Q: This site on an SRPBCC family protein from Actinomycetota mixes aromatic rings, prolines and glycines with charged side chains. How does a small binder cover the nonpolar surface while accommodating those charges?

The target sequence: MTDPGSHGGTGSHDGAGSYDGTLERTATGGTIRFERHLRFPVAAVWDAITNPERLADWWLPFDADITVDLREGGEMVFTSRSGEPGPMSATVLRVEAPVLFEHTHIVAGSTLLWELEAADDGCVLRLTQHVDDVAAAVDGCWVVGLHTSLARLAPALSGSPVPWDWDAFAAARVHYAAIGAAAAEPGS

The starting minibinder, 63 residues long: MDKLSLFYGIKIVKQIAKSGNTEELEDFLEDLSDNYKEFFKELYEKFKKGEVTLEELKNYKLN

Modelled complex:
């Protein structure tokens, strides 16, 4: 299961880059997409992406107290336990338990959509972030942050959460800078 | 620059300061506005000297 310089590996991950996020320019900005194949039931993955106690294990690059009012118009609040960064919040847009969760990003003008699909051996998770400006999202490390957070999801689901890996973050930053440059050009 | 992007930028500059690679710093700064370039250049020098405090990071403001 080694990733020999390609995040898209092999096996049931048959598409090169299926693990890595993709970037696409659109008429209104762009999209960032991830697809992850998890050996956990849909219900467990749903809990991990909606329950603040579970989110605290994997979602953020800092230890945080999290609250989620899981309904249309509800607020998600992220408060760093160290005080840095300052508090951030997002708004729940849609909830269709246990398969669809949409909310704003903590940065204005962006949204995230989580979609879960049952598979024979677990769950397919699809995450889509809409952004106003692909280049700005790459420069701000949003896709790198998502990539690094999502790498922590399976460990959290297994009950053995792992700390944020700043070396993996740095490597992903190099990877996505190259992809973002290609996506920002016409005809890419 | 939004709060999350700034948080990541601080971590990036801290990492660059540990290596002392000024070319890498210039690459990071290349497309930033002048006030962010000034902020991160100052932060880089402070990290090199071990002079950055949580109080400075929490109270940071940009125009």
């Amino acid at each position: 299961m080694t990733d020999p310089g390609s995040h898209g590996g092999t096996g049931s991950h048959d598409g090169a880059g299926s693990y890595d996020g993709t970037l696409e320019r659109t008429a209104t900005g762009g999209t960032i997409r991830f697809e992850r194949h998890l050996r956990f039931p849909v219900a467990a993955v749903w809990d991990a992406i909606t329950n603040p106690e579970r989110l605290a294990d994997w979602w953020l690059p800092f230890d945080a107290d999290i609250t989620v009012d899981l309904r249309e118009g509800g607020e998600m609040v992220f408060t760093s336990r160290s005080g840095e960064p300052g508090p951030m919040s997002a708004t729940v847009l849609r909830v269709e338990a246990p398969v669809l969760f949409e909310h704003t990003h903590i940065v204005a003008g962006s949204t995230l959509l989580w979609e879960l699909e049952a598979a024979d051996d677990g769950c397919v998770l699809r995450l889509t972030q809409h952004v106003d400006d692909v280049a700005a999202a790459v420069d701000g490390c949003w896709v790198v942050g998502l990539h690094t957070s999502l790498a922590r999801l399976a460990p959290a689901l297994s009950g053995s959460p792992v700390p944020w890996d700043w070396d993996a973050f740095a490597a992903a930053r190099v990877h996505y800078a190259a992809i973002g440059a290609a996506a920002a050009e016409p005809g890419s | 620059m939004d709060k999350l992007s700034l948080f990541y930028g601080i971590k990036i500059v801290k990492q660059i300061a540990k290596s002392g690679n000024t070319e890498e710093l210039e690459d990071f700064l290349e497309d930033l506005s002048d006030n962010y370039k000034e902020f991160f250049k100052e932060l880089y020098e402070k990290f090199k000297k071990g002079e950055v405090t949580l109080e400075e990071l929490k109270n940071y403001k940009l125009n």

A: The starting design mainly uses its first helix, which lies across target loops and a helical stretch carrying Trp166, Phe169 and Arg173. Every structure and effect on binding discussed here is computed, not measured. Each variant is compared with the parent, meaning the best design so far.

Q: What does p.Phe7Pro do to the binder?

A: Phe7, in the first helix, nestles among target Pro61, Phe62, Glu84, Pro85 and Trp166. Proline is expected to reduce affinity greatly. No reliable bound arrangement emerges, probably because the aromatic ring is gone, and proline may also distort the helix.

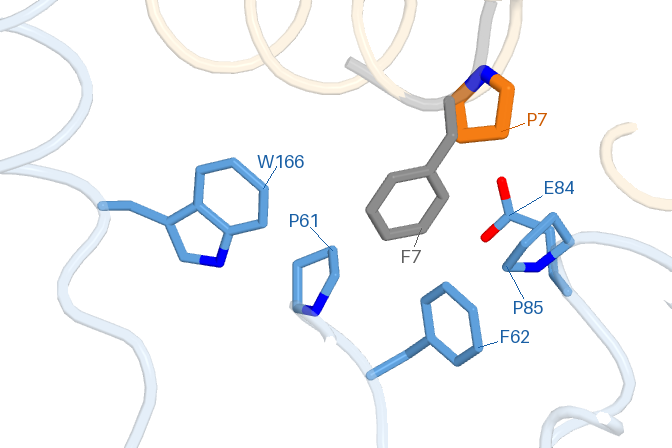
The p.Phe7Pro variant is overlaid on the parent's pose near Pro61, Phe62, Glu84, Pro85 and Trp166, with the old side chain gray, the new one orange and target residues blue. Throughout, dashed lines are the polar contacts of just the one model drawn; only those that persist from model to model count as bonds in the text.

Q: And p.Phe7Ser, at the same position?

A: This removes the same ring from the same pocket, and the variant is predicted to bind far worse. Its placement is also uncertain. Serine lacks proline's backbone constraint, so lost nonpolar bulk is the likely common cause. Phe7 stays.

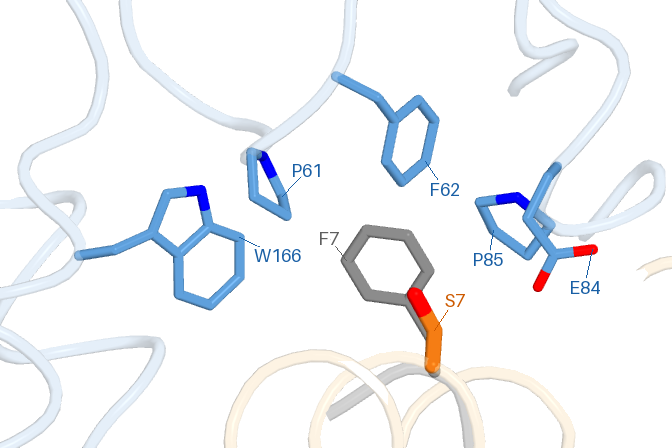
The p.Phe7Ser substitution is shown with target Pro61, Phe62, Glu84, Pro85 and Trp166.

Q: What about p.Phe28Tyr, in the binder's second helix?

A: Phe28 only grazes target Arg173. Predicted affinity increases with tyrosine, and this variant becomes the parent. The contact with Arg173 remains marginal, while binder Leu4 shifts from target Ile106 to Pro61 and binder Tyr8 leaves target Cys141. These contacts do not explain why the added hydroxyl helps.

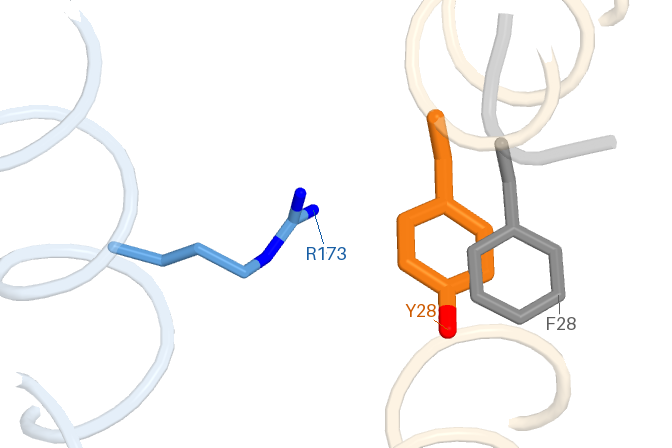
The p.Phe28Tyr substitution is shown beside target Arg173.

Q: How does p.Asp31Asn fare?

A: Asp31 sits in a binder loop, just within reach of target Asp139. The substitution is predicted to be tolerated, with no clear gain, so the parent stands. Asparagine is equally peripheral. Removing a negative charge near another might be useful, but these side chains seem to meet too lightly for it to matter.

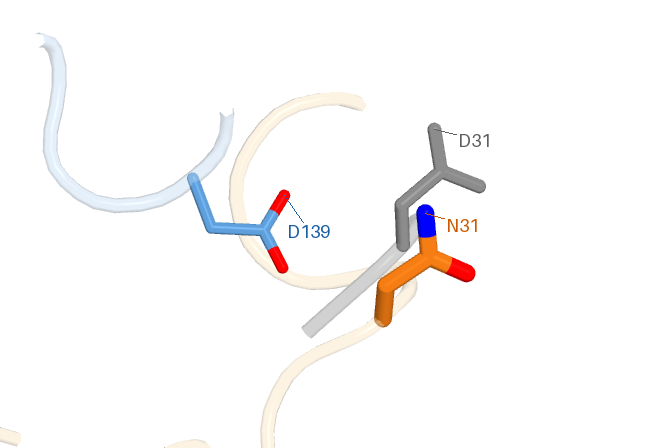
The p.Asp31Asn substitution appears with target Asp139.

Q: What does the same exchange do near the binder's N terminus, as p.Asp2Asn?

A: Asp2 rests against target Val107. The variant is predicted to bind worse. Asparagine keeps that contact, and others appear, including a hydrogen bond from binder Ser5 to the backbone of target Gly140, so the contacts offer no explanation. Possibly aspartate's charge stabilizes the start of the first helix.

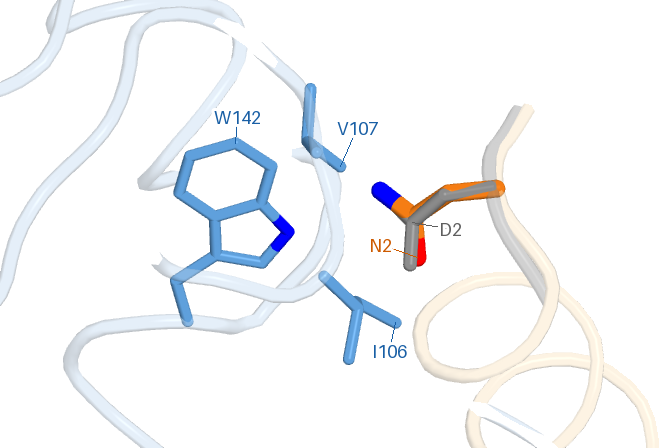
The p.Asp2Asn substitution is shown with target Ile106, Val107 and Trp142.

Q: What happens with p.Lys11Leu?

A: Lys11, in the binder's first helix, lies against target Trp166. Predicted affinity decreases sharply. Leucine still meets Trp166, but binder Phe7 and Tyr8 both lose touch with it. A branched, nonpolar side chain may fit this spot less well than flexible lysine and unsettle its neighbors.

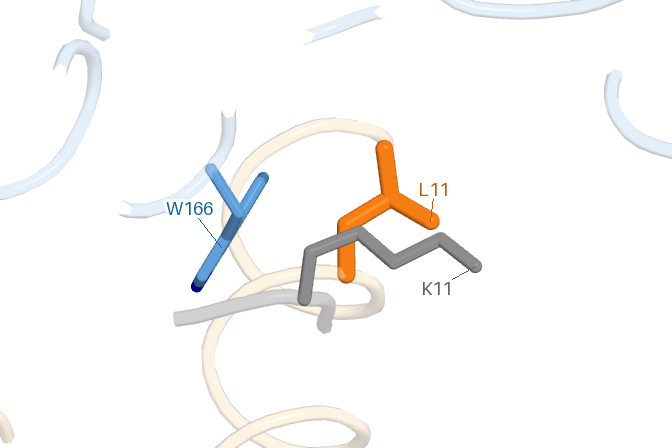
The p.Lys11Leu substitution is shown against target Trp166.

Q: And p.Leu32Arg?

A: Leu32, in a binder loop, leans on target Asp139. Predicted affinity is essentially unchanged, and leucine is retained. Arginine keeps the contact and hydrogen-bonds to the backbone of target Val138, while binder Ser33 bonds to Asp139. However, it brings positive charge close to target Arg173, which binder Ile12 no longer touches. The gains and costs may cancel.

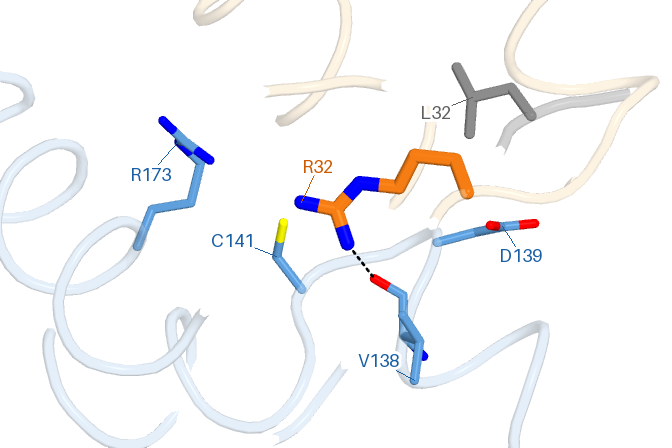
The p.Leu32Arg substitution appears among target Val138, Asp139, Cys141 and Arg173.

Q: What is the effect of p.Lys58Arg?

A: Lys58, in the binder's fourth helix, brushes target Gly83 and Glu84. The variant is predicted to bind about as well as the parent and is not kept. Arginine makes the same faint contacts with the same charge, which probably accounts for the lack of effect.

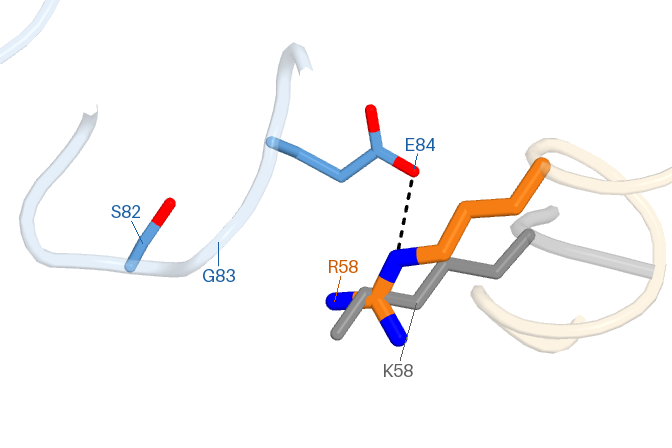
The p.Lys58Arg substitution is shown near target Ser82, Gly83 and Glu84.

Q: Back in the loop, what about p.Leu32Val?

A: This shortens the side chain that leans on target Asp139. It is predicted to be tolerated, without displacing the parent. Valine has no consistent target contact, while binder Asp31 settles against Asp139. Together with the arginine variant, this suggests that position 32 contributes little.

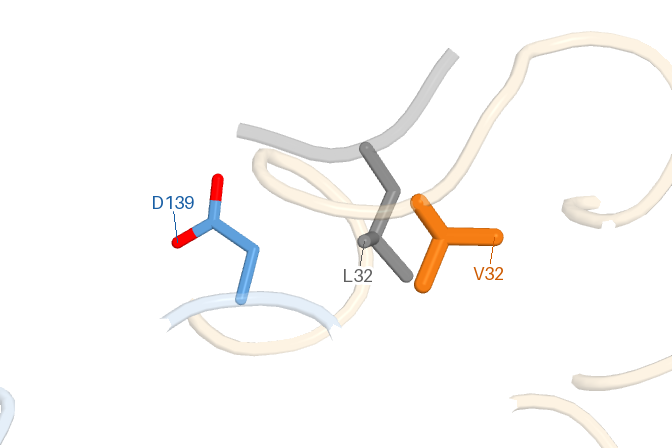
The p.Leu32Val substitution is shown with target Asp139.

Q: How does p.Phe7Trp compare?

A: Binder Phe7 occupies the pocket lined by target Pro61, Phe62, Glu84, Pro85 and Trp166. Tryptophan is expected to reduce affinity, though less drastically than proline or serine. It reaches the same residues, but binder Leu4 loses target Pro61, and binder Tyr8 loses target Gly145 and Trp164. The larger ring may nudge the helix out of its seat.

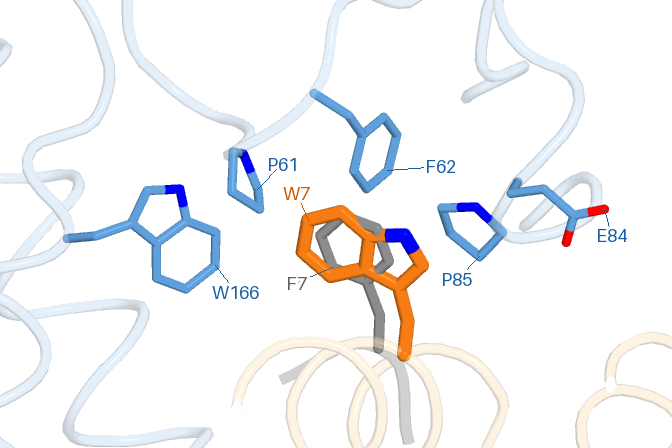
The p.Phe7Trp substitution appears among target Pro61, Phe62, Glu84, Pro85 and Trp166.

Q: What does p.Ile12Leu do?

A: Ile12, in the first helix, contacts target Phe169 and Arg173. Leucine is expected to enhance affinity, and it joins Tyr28 in the new parent. It keeps both contacts and adds target Ala170, while binder Gln15 gains target Trp166. Binder Leu4 returns from Pro61 to Ile106 on the target, and Tyr8 regains Cys141. Moving the branch point away from the backbone probably suits both the helix and this surface.

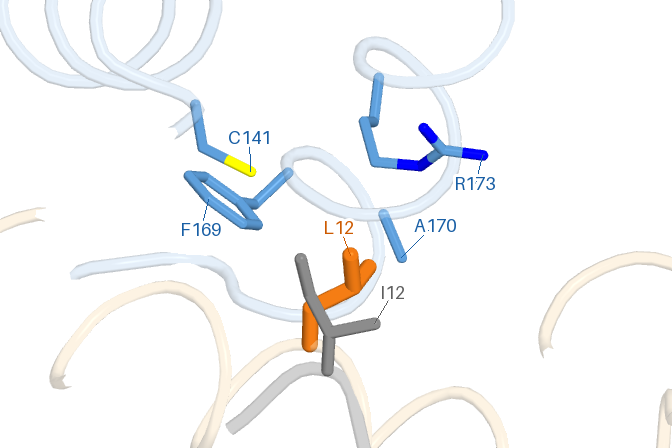
The p.Ile12Leu substitution is shown with target Cys141, Phe169, Ala170 and Arg173.

Q: On that parent, what about p.Lys11Gln?

A: Binder Lys11 still lies along target Trp166. Predicted affinity holds about level, and lysine stays. Glutamine preserves the contact, although binder Leu12 loses target Phe169 and binder Gln15 loses target Ala170. Positive charge therefore seems dispensable here, provided the side chain is flexible and ends in a polar group.

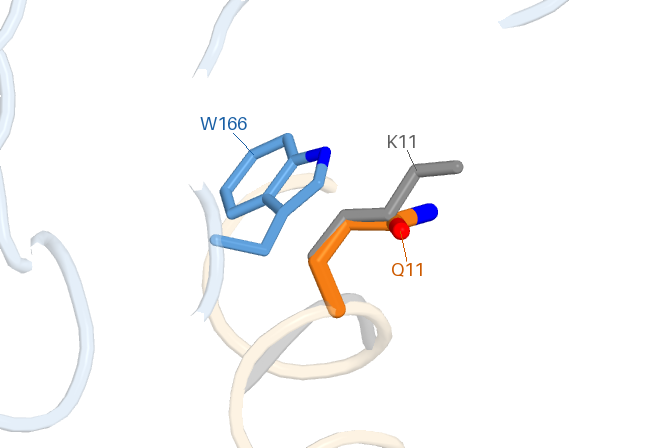
The p.Lys11Gln substitution is shown beside target Trp166.

Q: And p.Leu12Phe?

A: Binder Leu12 touches target Phe169, Ala170 and Arg173. Phenylalanine is predicted to be damaging. It keeps Ala170 and Arg173 but loses Phe169. Binder Tyr8 also parts from target Pro61 and Trp164, and a salt bridge between binder Lys18 and target Asp167 disappears. The ring is probably too bulky for the helix to sit closely.

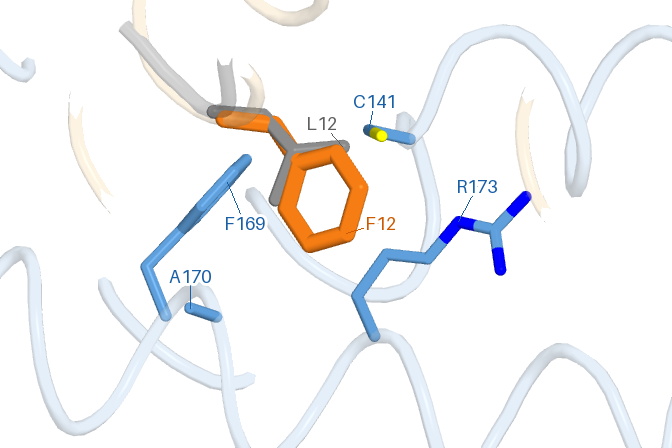
The p.Leu12Phe substitution appears with target Cys141, Phe169, Ala170 and Arg173.

Q: What happens with p.Asp27Glu?

A: Asp27, in the binder's second helix, forms a salt bridge with target Arg173. The variant is predicted to bind much like the parent, which remains in place. Glutamate forms the same bridge, although binder Leu12 loses target Phe169. The pairing apparently accommodates either length of acidic side chain.

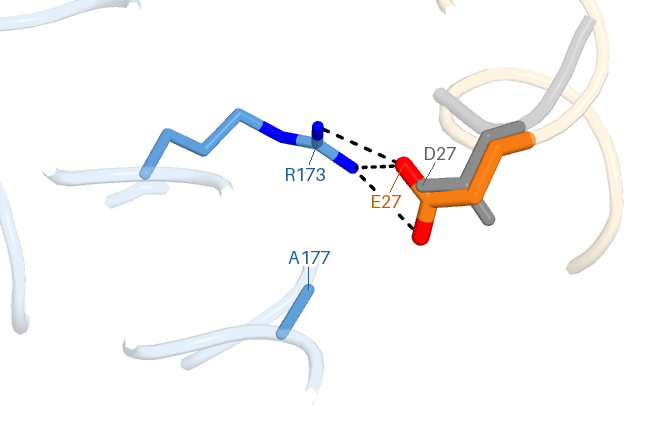
The p.Asp27Glu substitution is shown with target Arg173 and Ala177.

Q: How does p.Lys11Val fare?

A: This again replaces the lysine lying on target Trp166. It is predicted to be severely damaging. Valine touches Trp166, but binder Gln15 loses target Ala170 and binder Lys18 loses its bridge to target Asp167. Both valine and leucine are nonpolar and branch nearer the backbone than glutamine, so a slender stem with a polar tip seems to be what counts.

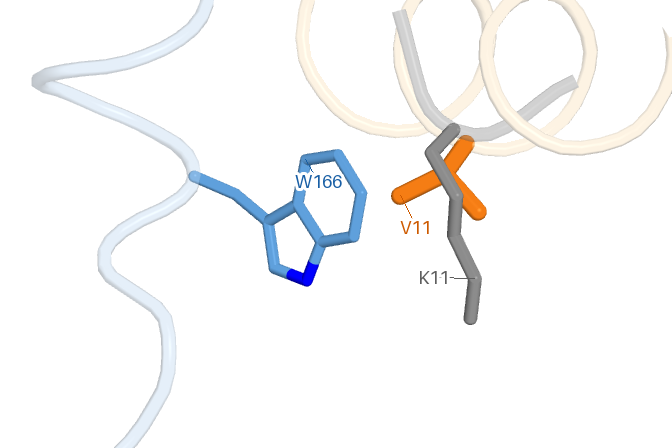
The p.Lys11Val substitution is shown against target Trp166.

Q: What about p.Tyr28Arg?

A: In the current parent, binder Tyr28 rests against target Arg173. Predicted affinity decreases steeply. The new arginine merely skims target Ala170, and the salt bridges from binder Asp27 to Arg173 and from binder Lys18 to target Asp167 are lost. Repulsion between the arginines, along with loss of the ring, plausibly shifts the binder.

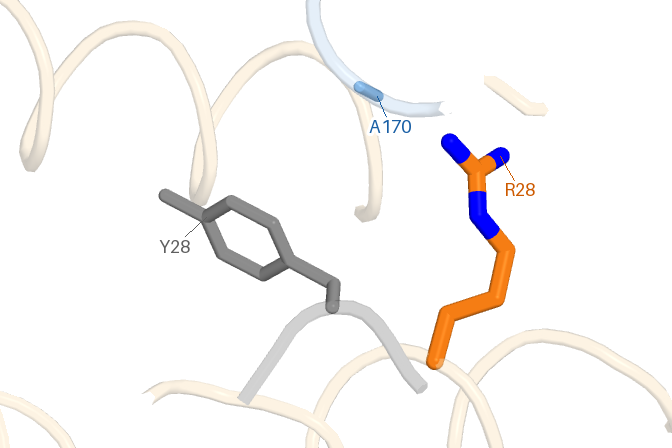
The p.Tyr28Arg substitution is shown near target Ala170, with the parent overlaid on the variant's pose.

Q: What is the effect of p.Ser19Glu?

A: Ser19, in the binder's first helix, has no persistent contact with the target. Glutamate is expected to leave affinity about the same and is not carried forward. It comes near the like-charged target Asp167, but can presumably turn toward solvent at this edge of the interface.

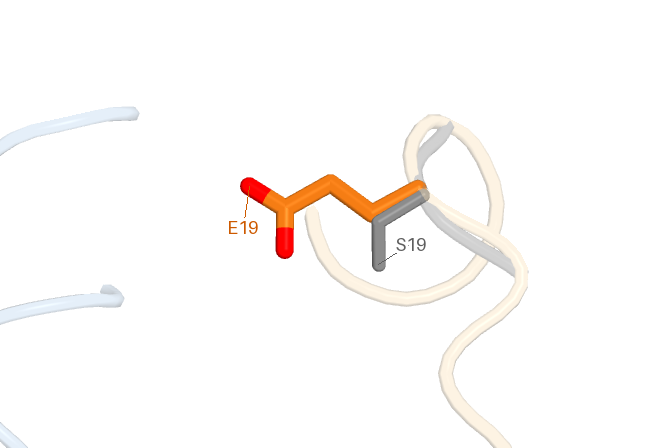
The p.Ser19Glu substitution is shown with no target residue close enough to be drawn.

Q: And p.Ser5Lys?

A: Ser5, early in the first helix, sits against target Gly140 and hydrogen-bonds to target Trp142. The variant is predicted to bind worse. Lysine still meets Gly140 but forfeits the hydrogen bond, while binder Asp2 loses target Val107 and binder Tyr8 loses target Trp164. A small hydroxyl side chain likely suits this close approach better than a long, charged one.

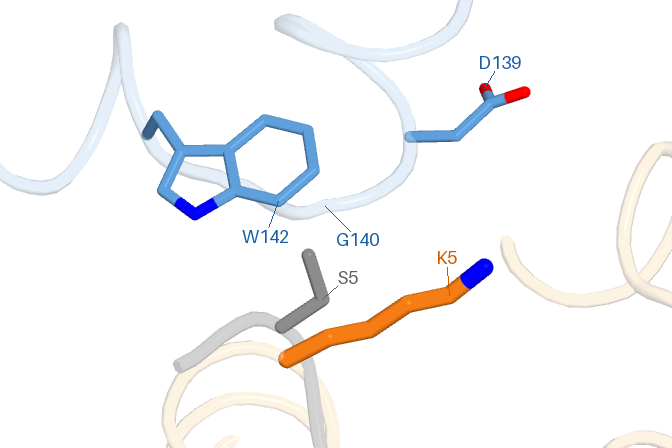
The p.Ser5Lys substitution appears with target Asp139, Gly140 and Trp142.

Q: Which design is best overall?

A: The one carrying p.Phe28Tyr and p.Ile12Leu. It is predicted to bind far better than the starting design, and its interface is modelled with confidence.

Its sequence: MDKLSLFYGIKLVKQIAKSGNTEELEDYLEDLSDNYKEFFKELYEKFKKGEVTLEELKNYKLN

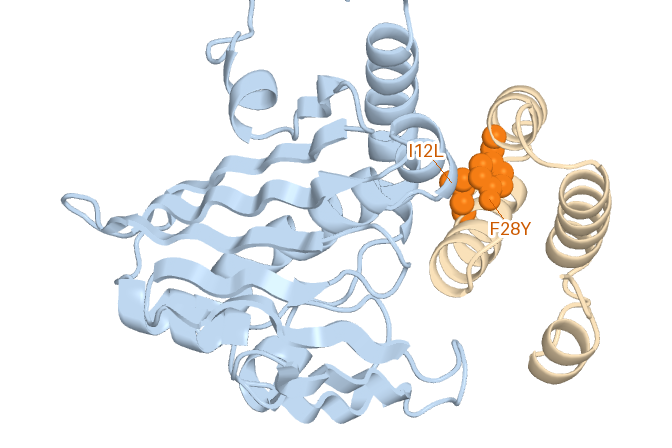
The final complex is shown with the target pale blue, the binder pale orange, and the side chains from p.Ile12Leu and p.Phe28Tyr as orange spheres.

Q: What does this target want from a binder?

A: The predictions favor a first helix with closely fitted nonpolar side chains. Binder position 7 prefers phenylalanine among target Pro61, Phe62, Pro85 and Trp166, and position 12 prefers leucine against target Phe169, Ala170 and Arg173. Binder Tyr8 also makes broad contact, including target Trp164, Trp166 and Phe169, although no variant tests it.

Around that core, they favor aspartate at binder position 2, serine at 5 to bond with target Trp142, and lysine or glutamine at 11 along target Trp166. Facing target Arg173, tyrosine is preferred at 28 and either acidic residue serves at 27. Positions 19, 31, 32 and 58 accept the substitutions tried, without predicted benefit.

The predictions argue against removing or enlarging the ring at 7, an aromatic ring at 12, branched nonpolar residues at 11, asparagine at 2, lysine at 5, and arginine at 28 beside the target's own Arg173.